User: The target is a protein-tyrosine-phosphatase from Dialister.

Target sequence: MIKLLFLSHTGSGEPPMAEFIMKHLVKEAGLSEKIYVSSACLEKEGSPLCQEGKDVLAAHGIPATNKKALPLEWSTYDQFNYIFLMDNPQDPRLFNTMGGDVDNKISLLSAAAGYDGGIANPYKGASFEEAFQASDIACQKLLEKYKDWIE

Starting minibinder: PSLPEQLAQRVAAWKAEAEKQPAEVAEELLGFIDRFAIHLLDKIERLRASGKSTPEEIAANFEQNVAQMEEQLRLLREEALAEWRARQ

Backbone model:
């Protein structure tokens, strides 16, 4: 089982759209028993994805629930194989919470698509559609990679 | 000295420097140092127990993680001090 954690966009307690995109891609590939997908946030309490994010996902045929991102805890680091950031790869509070990154689990989601600039943040002026497009490309690349590992 | 003994010496030095900061900042830095030490000791034991890494590879992994931690500690200190000063 490959366990993937998607961290909320900076400034949000909502699951990133990338969580729902990746869950959908994994399910469509028939890999739901091989790849586990969840989300976390740096906020004290998570919240559901807002209606605008749900609407963008629905326009692309992707269901979203009222699932909340889980507040990030020290124990979270050991529960996941990979942890994907939407933006801000050098937030010292992230590494403080998890006790560093001794296993090199933490990276930008956009790096899967060859881009080190992060996913445009819809809570800080970018559009949800723009964030969707970038997230979808990166998630498709991740799925291609994990399919190769499972084979 | 063994890698756990080397880590203990580094931890003591990091804690001594952290304790020079305002109390709220020091508390945060000390917490990070403790969490990192737990994770690095566990990593070293996993590598040793697996038998898949040479002692030289394990030592290199240790030093790489220590260097990374020292940079993360610096960034955390800078952020924590900025926040503390803003609250004064």
């Amino acid at each position: 089982m490959i366990k993937l954690l998607f961290l909320s966009h900076t400034g949000s307690g909502e699951p990133p759209m990338a969580e729902f995109i990746m869950k959908h891609l994994v399910k469509e590939a028939g890999l739901s028993e091989k790849i586990y997908v969840s989300s976390a946030c740096l906020e004290k309490e998570g919240s559901p994805l807002c209606q605008e994010g749900k609407d963008v996902l629905a326009a692309h045929g992707i269901p979203a629930t009222n699932k909340k991102a889980l507040p990030l805890e020290w124990s979270t680091y050991d529960q996941f194989n990979y942890i994907f950031l939407m933006d801000n790869p050098q937030d010292p509070r992230l590494f403080n919470t998890m006790g560093g990154d001794v296993d090199n689990k933490i990276s930008l989601l956009s790096a899967a698509a060859g881009y080190d600039g992060g996913i445009a943040n819809p809570y800080k002026g970018a559009s949800f559609e723009e964030a969707f497009q970038a997230s979808d490309i990166a998630c498709q690349k991740l799925l291609e990679k994990y399919k190769d590992w499972i084979e | 000295p063994s890698l756990p003994e080397q880590l203990a010496q580094r931890v003591a030095a990091w804690k001594a420097e952290a304790e020079k900061q305002p109390a709220e900042v020091a508390e945060e830095l000390l917490g990070f140092i403790d969490r990192f030490a737990i994770h690095l000791l566990d990593k070293i034991e996993r590598l040793r127990a697996s038998g898949k890494s040479t002692p030289e590879e394990i030592a290199a992994n240790f030093e790489q993680n220590v260097a990374q931690m020292e940079e993360q500690l610096r960034l955390l200190r800078e952020e924590a001090l900025a926040e503390w000063r803003a609250r004064q």

Expert: Every structure and every effect on binding described here is computed, not measured in an experiment.

User: The first trial is H39R in the binder. Does binding go up, go down or stay flat?

Expert: Predicted binding goes up sharply, making this the best design so far. On the binder's helix 2, H39 sits against the target's W74, Y77 and V102, with hydrogen bonds to W74 and the backbone of M98 and G99. R39 keeps that packing, hydrogen-bonds to the backbone of W74 and M98, and adds a salt bridge to target D78. Reaching that acid with a long, positive side chain probably explains the gain.

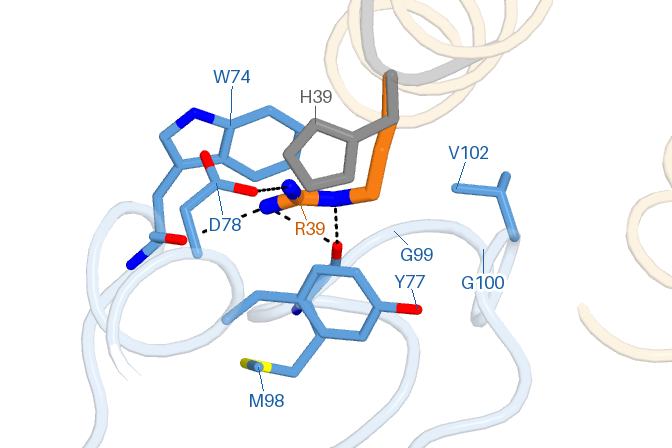
H39R beside target W74, Y77, D78 and V102, with the old side chain gray, the new one orange and target residues blue. Throughout, dashed lines are the polar contacts of just the one model drawn; the discussion ignores those that don't recur across predictions.

User: With R39 kept, would Q72P make the binder hold on more firmly?

Expert: No, it is predicted to hold about as firmly as before, so Q72 stays. Both glutamine and proline rest against target F95 from helix 3, suggesting that this contact does not need the amide.

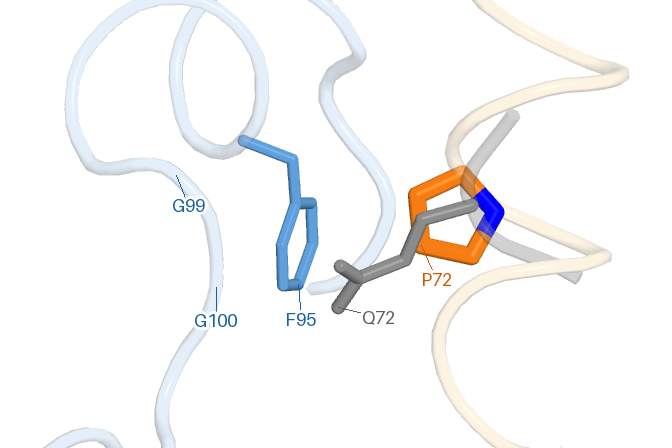
Q72P with target F95, G99 and G100.

User: I'm curious whether R35N leaves the target more firmly bound than the best design so far does.

Expert: No, less firmly in the prediction. The binder's R35, on helix 2, lies against target W74 and hydrogen-bonds to both the backbone and side chain of target N96. The shorter asparagine keeps W74 and the backbone bond but loses the side-chain bond, while binder L76 also loses touch with N96. A looser hold on N96 may be the cost.

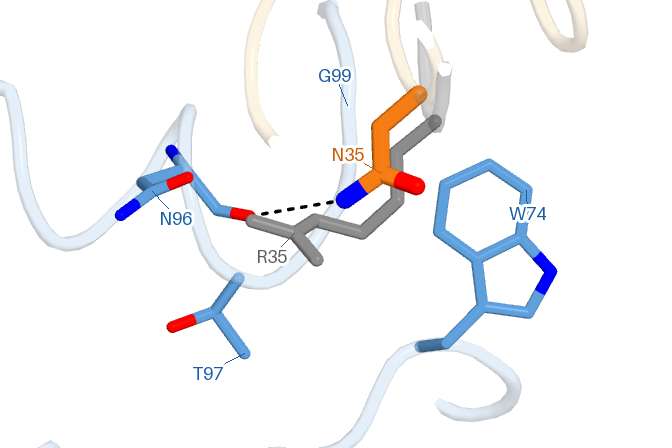
R35N with target W74 and N96.

User: If the binder carried R35W, would binding get stronger?

Expert: No, it is expected to weaken greatly. The variant has no reliably placed complex, so its contacts are unknown. A rigid indole may be unable to reproduce arginine's hydrogen bonds to target N96.

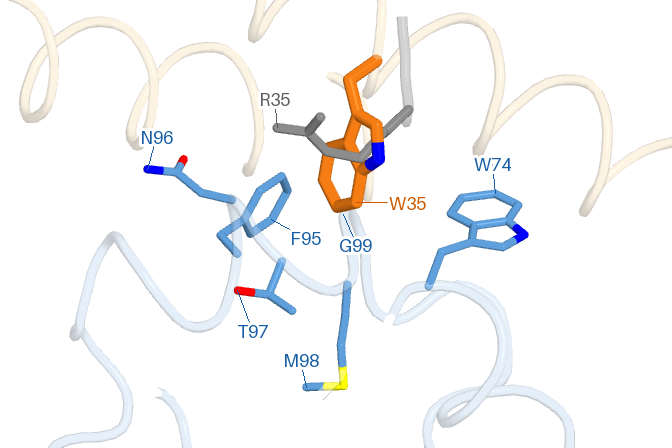
R35W with target W74, F95 and N96.

User: How does R35F change binding?

Expert: It severely erodes predicted binding, and R35 stays. Again the binder's placement is uncertain. Phenylalanine's side chain cannot donate hydrogen bonds, and all three replacements fit the idea that this position needs a long, flexible donor.

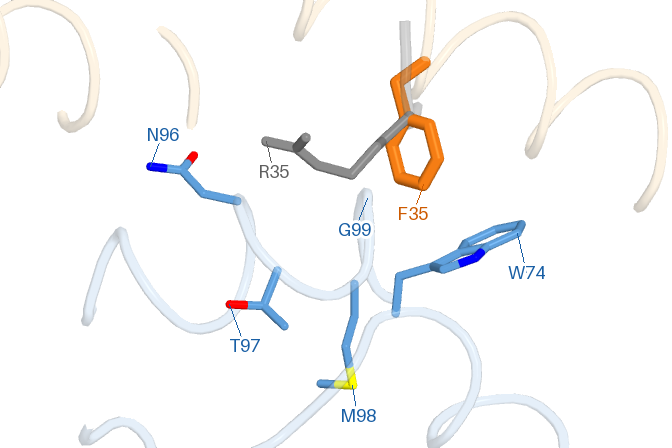
R35F with target W74, N96 and M98.

User: Up, down or flat for A82R?

Expert: Up, by the prediction, so A82R joins H39R in the best design so far. Neither alanine nor arginine at this helix 3 position makes a lasting contact with the target. Elsewhere, binder F32 gains packing against target N96, and binder L40 against target V102. The effect may be indirect, as the mutated residue's contacts do not explain it.

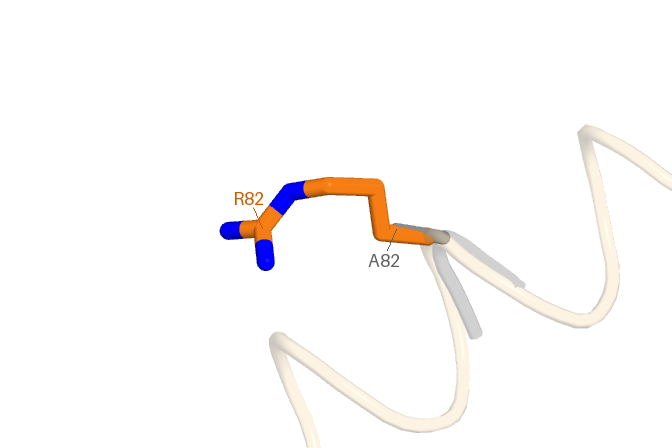
A82R, with no target residue near enough to be drawn.

User: Would adding F32Y to that design give a firmer hold?

Expert: No, the modelled hold is less firm. From helix 2, binder F32 covers the target's F95, N96 and G99. Tyrosine keeps F95 and G99 but loses N96, and a new contact between binder F36 and target G100 does not compensate. The added hydroxyl may shift the ring from its preferred seat.

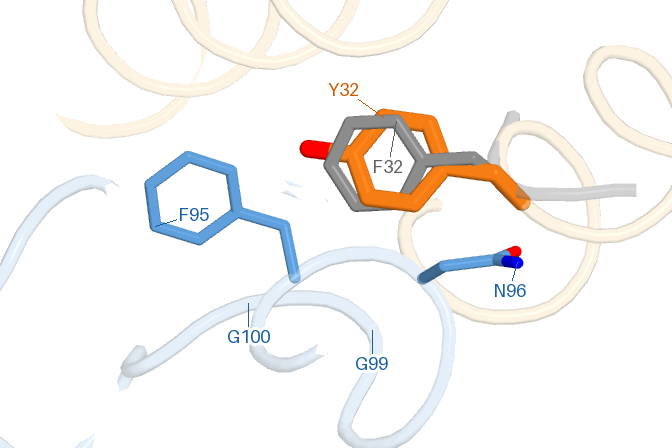
F32Y with target F95, N96, G99 and G100.

User: Does R46H leave the target more firmly bound?

Expert: No, less firmly, as computed. The binder's R46, on helix 2, forms a salt bridge with target D103, whereas histidine makes no consistent contact. Being shorter and mostly uncharged, it probably lacks both the reach and the attraction.

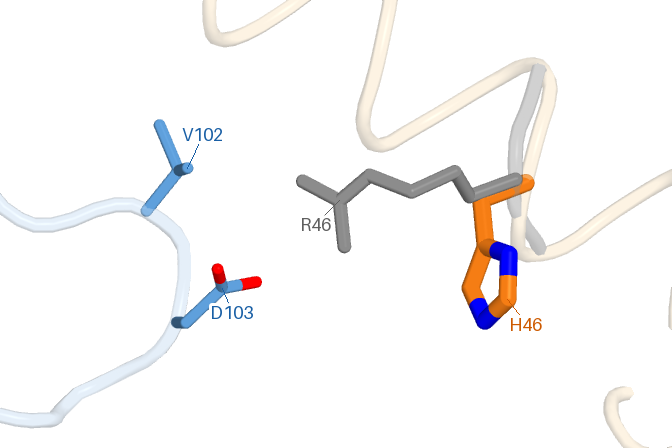
R46H with target V102 and D103.

User: Would binding get stronger with K43Y?

Expert: No, it is predicted to weaken a great deal. Binder K43, also on helix 2, leans on target V102 and pairs its charge with target D103. Tyrosine touches both residues but cannot form the salt bridge, which suggests that contact alone is no substitute for charge here.

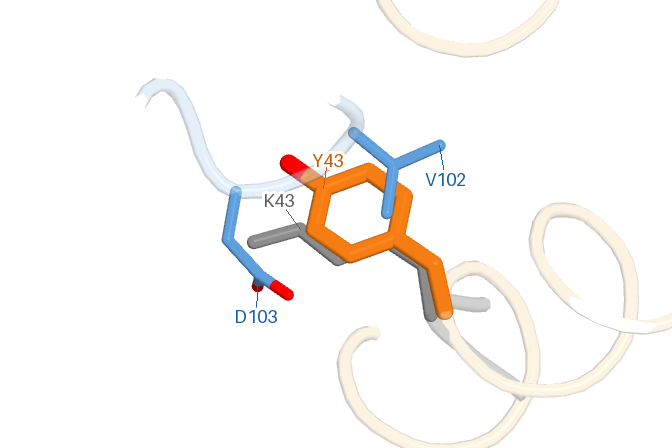
K43Y with target V102 and D103.

User: Briefly, what does F32H do to binding?

Expert: It erodes computed binding badly. No dependable bound arrangement emerges, so there are no new contacts to compare. Histidine is smaller and more polar than phenylalanine, and plausibly a poor cover for the target's F95 and G99.

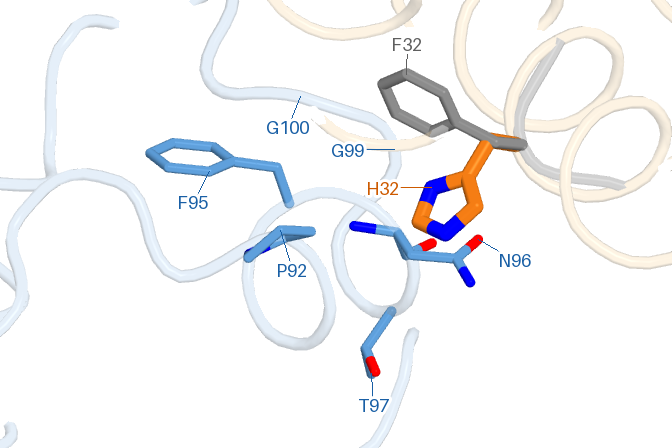
F32H laid onto the earlier design's pose, with target F95, N96 and G99.

User: Is binding up, down or flat with F32Q?

Expert: Far down in the prediction, so F32 stays. Glutamine hydrogen-bonds to the backbone of target F95 and touches target N96, but gives up the ring's packing against F95 and G99. Binder L40 also loses target V102. Taken together, the replacements suggest that this spot prefers a fully nonpolar ring, even over a new hydrogen bond.

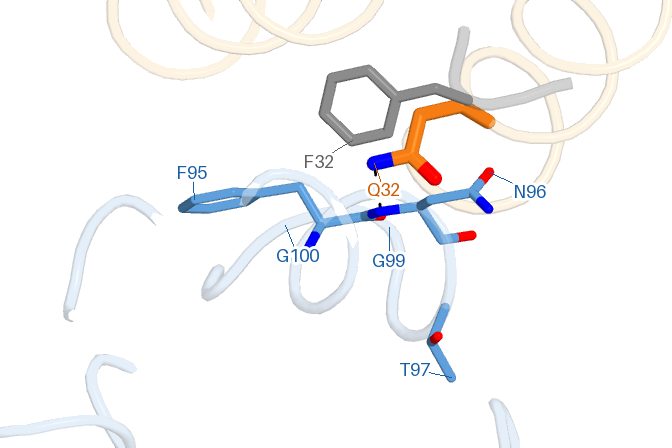
F32Q with target F95, N96 and G99.

User: Would the binder hold on more firmly with K43F?

Expert: No, it is expected to hold far less firmly. Phenylalanine preserves lysine's contact with target V102 but offers nothing to target D103. As with tyrosine, the missing salt bridge is the likely cause.

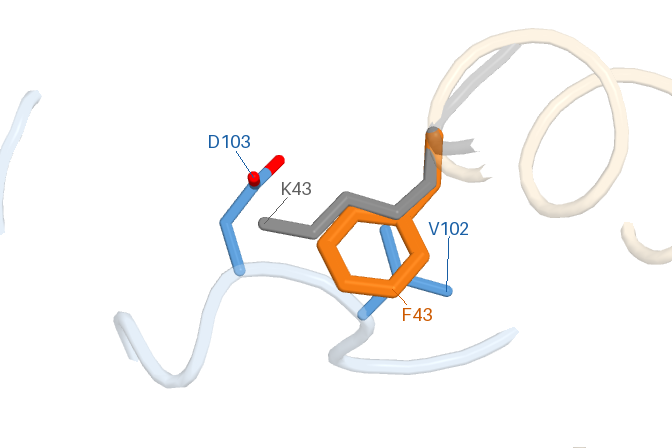
K43F with target V102 and D103.

User: I wonder whether K43W leaves the target more firmly bound than the best design so far does.

Expert: No, the prediction is less firmly, and K43 stays. Tryptophan also keeps the packing against target V102 and loses the salt bridge to target D103. It adds a hydrogen bond to the V102 backbone, which may be why it costs less than the other two rings.

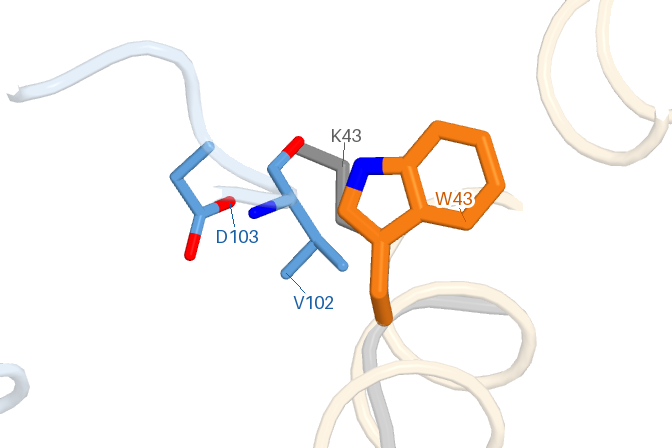
K43W with target V102 and D103.

User: If the binder carried R39K, would binding strengthen?

Expert: No, modelled binding would weaken sharply. Lysine retains the salt bridge to target D78 and the packing against the target's W74, Y77, G99 and V102, but loses the hydrogen bonds to the backbone of W74 and M98. So charge seems to be only part of arginine's value: its branched guanidinium group can engage an acid and backbone carbonyls at once.

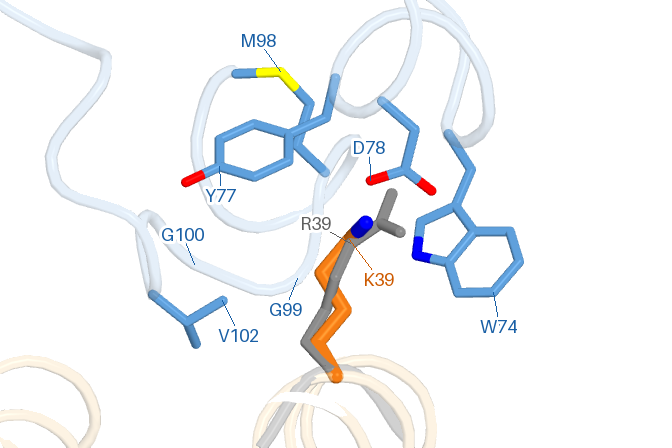
R39K with target W74, Y77, D78 and M98.

User: How, in short, does E28D change binding?

Expert: It erodes predicted binding. In the best design so far, E28 on helix 2 hydrogen-bonds to target N96, which aspartate only grazes. Binder F36 gains target G100, while binder L40 loses target V102. Since the charge is unchanged, the shorter reach is the likely problem.

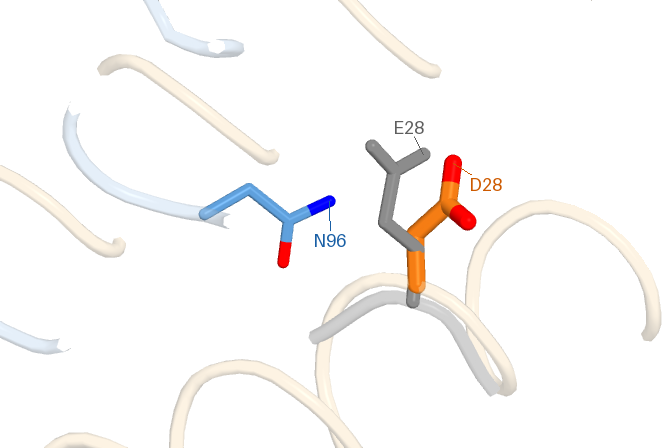
E28D with target N96.

User: Does L76K send binding up or down, or leave it flat?

Expert: Steeply down, as computed. The binder's L76, on helix 3, nestles against the target's P92 and N96. The lysine variant cannot be positioned with confidence, so any explanation is tentative, but putting a charge where leucine packs is often costly.

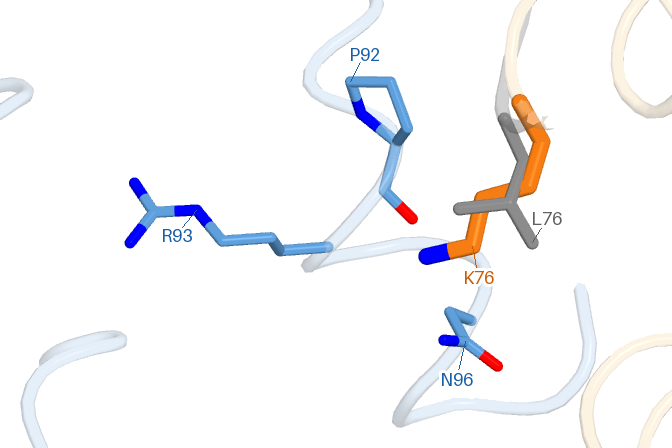
L76K laid onto the earlier design's pose, with target P92, R93 and N96.

User: Would L40Q give the binder a firmer hold?

Expert: Yes, a firmer predicted hold, and it joins H39R and A82R in the best design so far. On helix 2, L40 rests against target V102, which glutamine merely brushes. Meanwhile, binder F36 gains contact with V102, binder L76 meets target R93, and binder E28 trades its hydrogen bond to target N96 for a salt bridge with R93. The benefit may come from these adjustments around the interface.

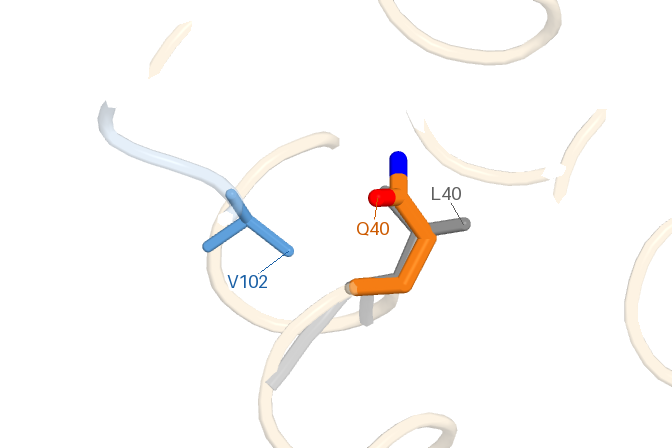
L40Q with target V102.

User: Compared with that design, does N61F leave the target more firmly bound?

Expert: No, less firmly according to the prediction. Binder N61, on helix 3, hardly reaches target V102, while phenylalanine packs against it. The contacts do not explain the decline, but they show that added packing need not help.

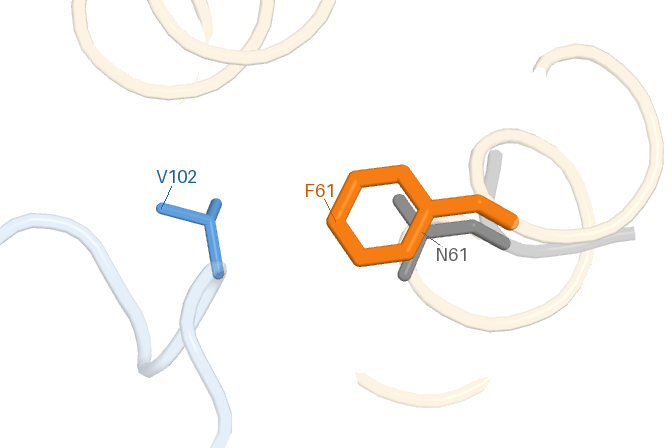
N61F with target V102.

User: Would the mutation I44L make binding stronger?

Expert: No, computed binding stays about the same, so I44 is kept. Neither side chain at this helix 2 position keeps steady contact with the target, consistent with a mild swap outside the interface.

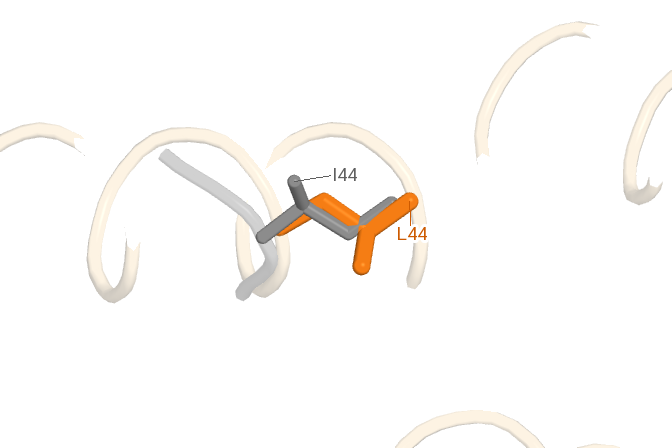
I44L, with no target residue near enough to be drawn.

User: Which design is best overall?

Expert: The one carrying H39R, L40Q and A82R. It is predicted to bind far better than the starting design, and its interface is modelled with confidence.

Final sequence: PSLPEQLAQRVAAWKAEAEKQPAEVAEELLGFIDRFAIRQLDKIERLRASGKSTPEEIAANFEQNVAQMEEQLRLLREEALREWRARQ

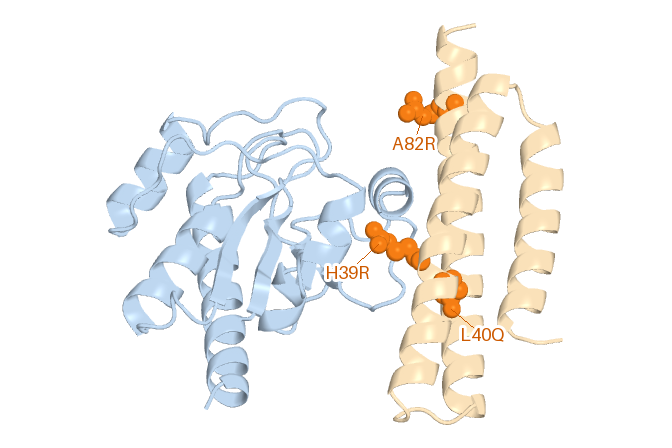
The whole final complex, with the target pale blue, the binder pale orange and the side chains changed by H39R, L40Q and A82R as orange spheres.

User: What does this target want from a binder?

Expert: The predictions favor long, positive side chains along the binder's helix 2. R39 engages the target's D78 and nearby backbone, K43 and R46 pair with target D103, and R35 spans target W74 and N96. They also favor nonpolar packing, with binder F32 over target F95 and G99, and binder L76 against target R93 and N96. At binder position 28, glutamate's reach is preferred. The binder's Q40 and R82 appear to help indirectly, while positions 44 and 72 each tolerate the one swap tried.

On the binder, the predictions argue against aromatic rings at 35 or 43, phenylalanine at 61, shorter side chains at 28, 35 or 46, added polarity at 32, and lysine at 39 or 76.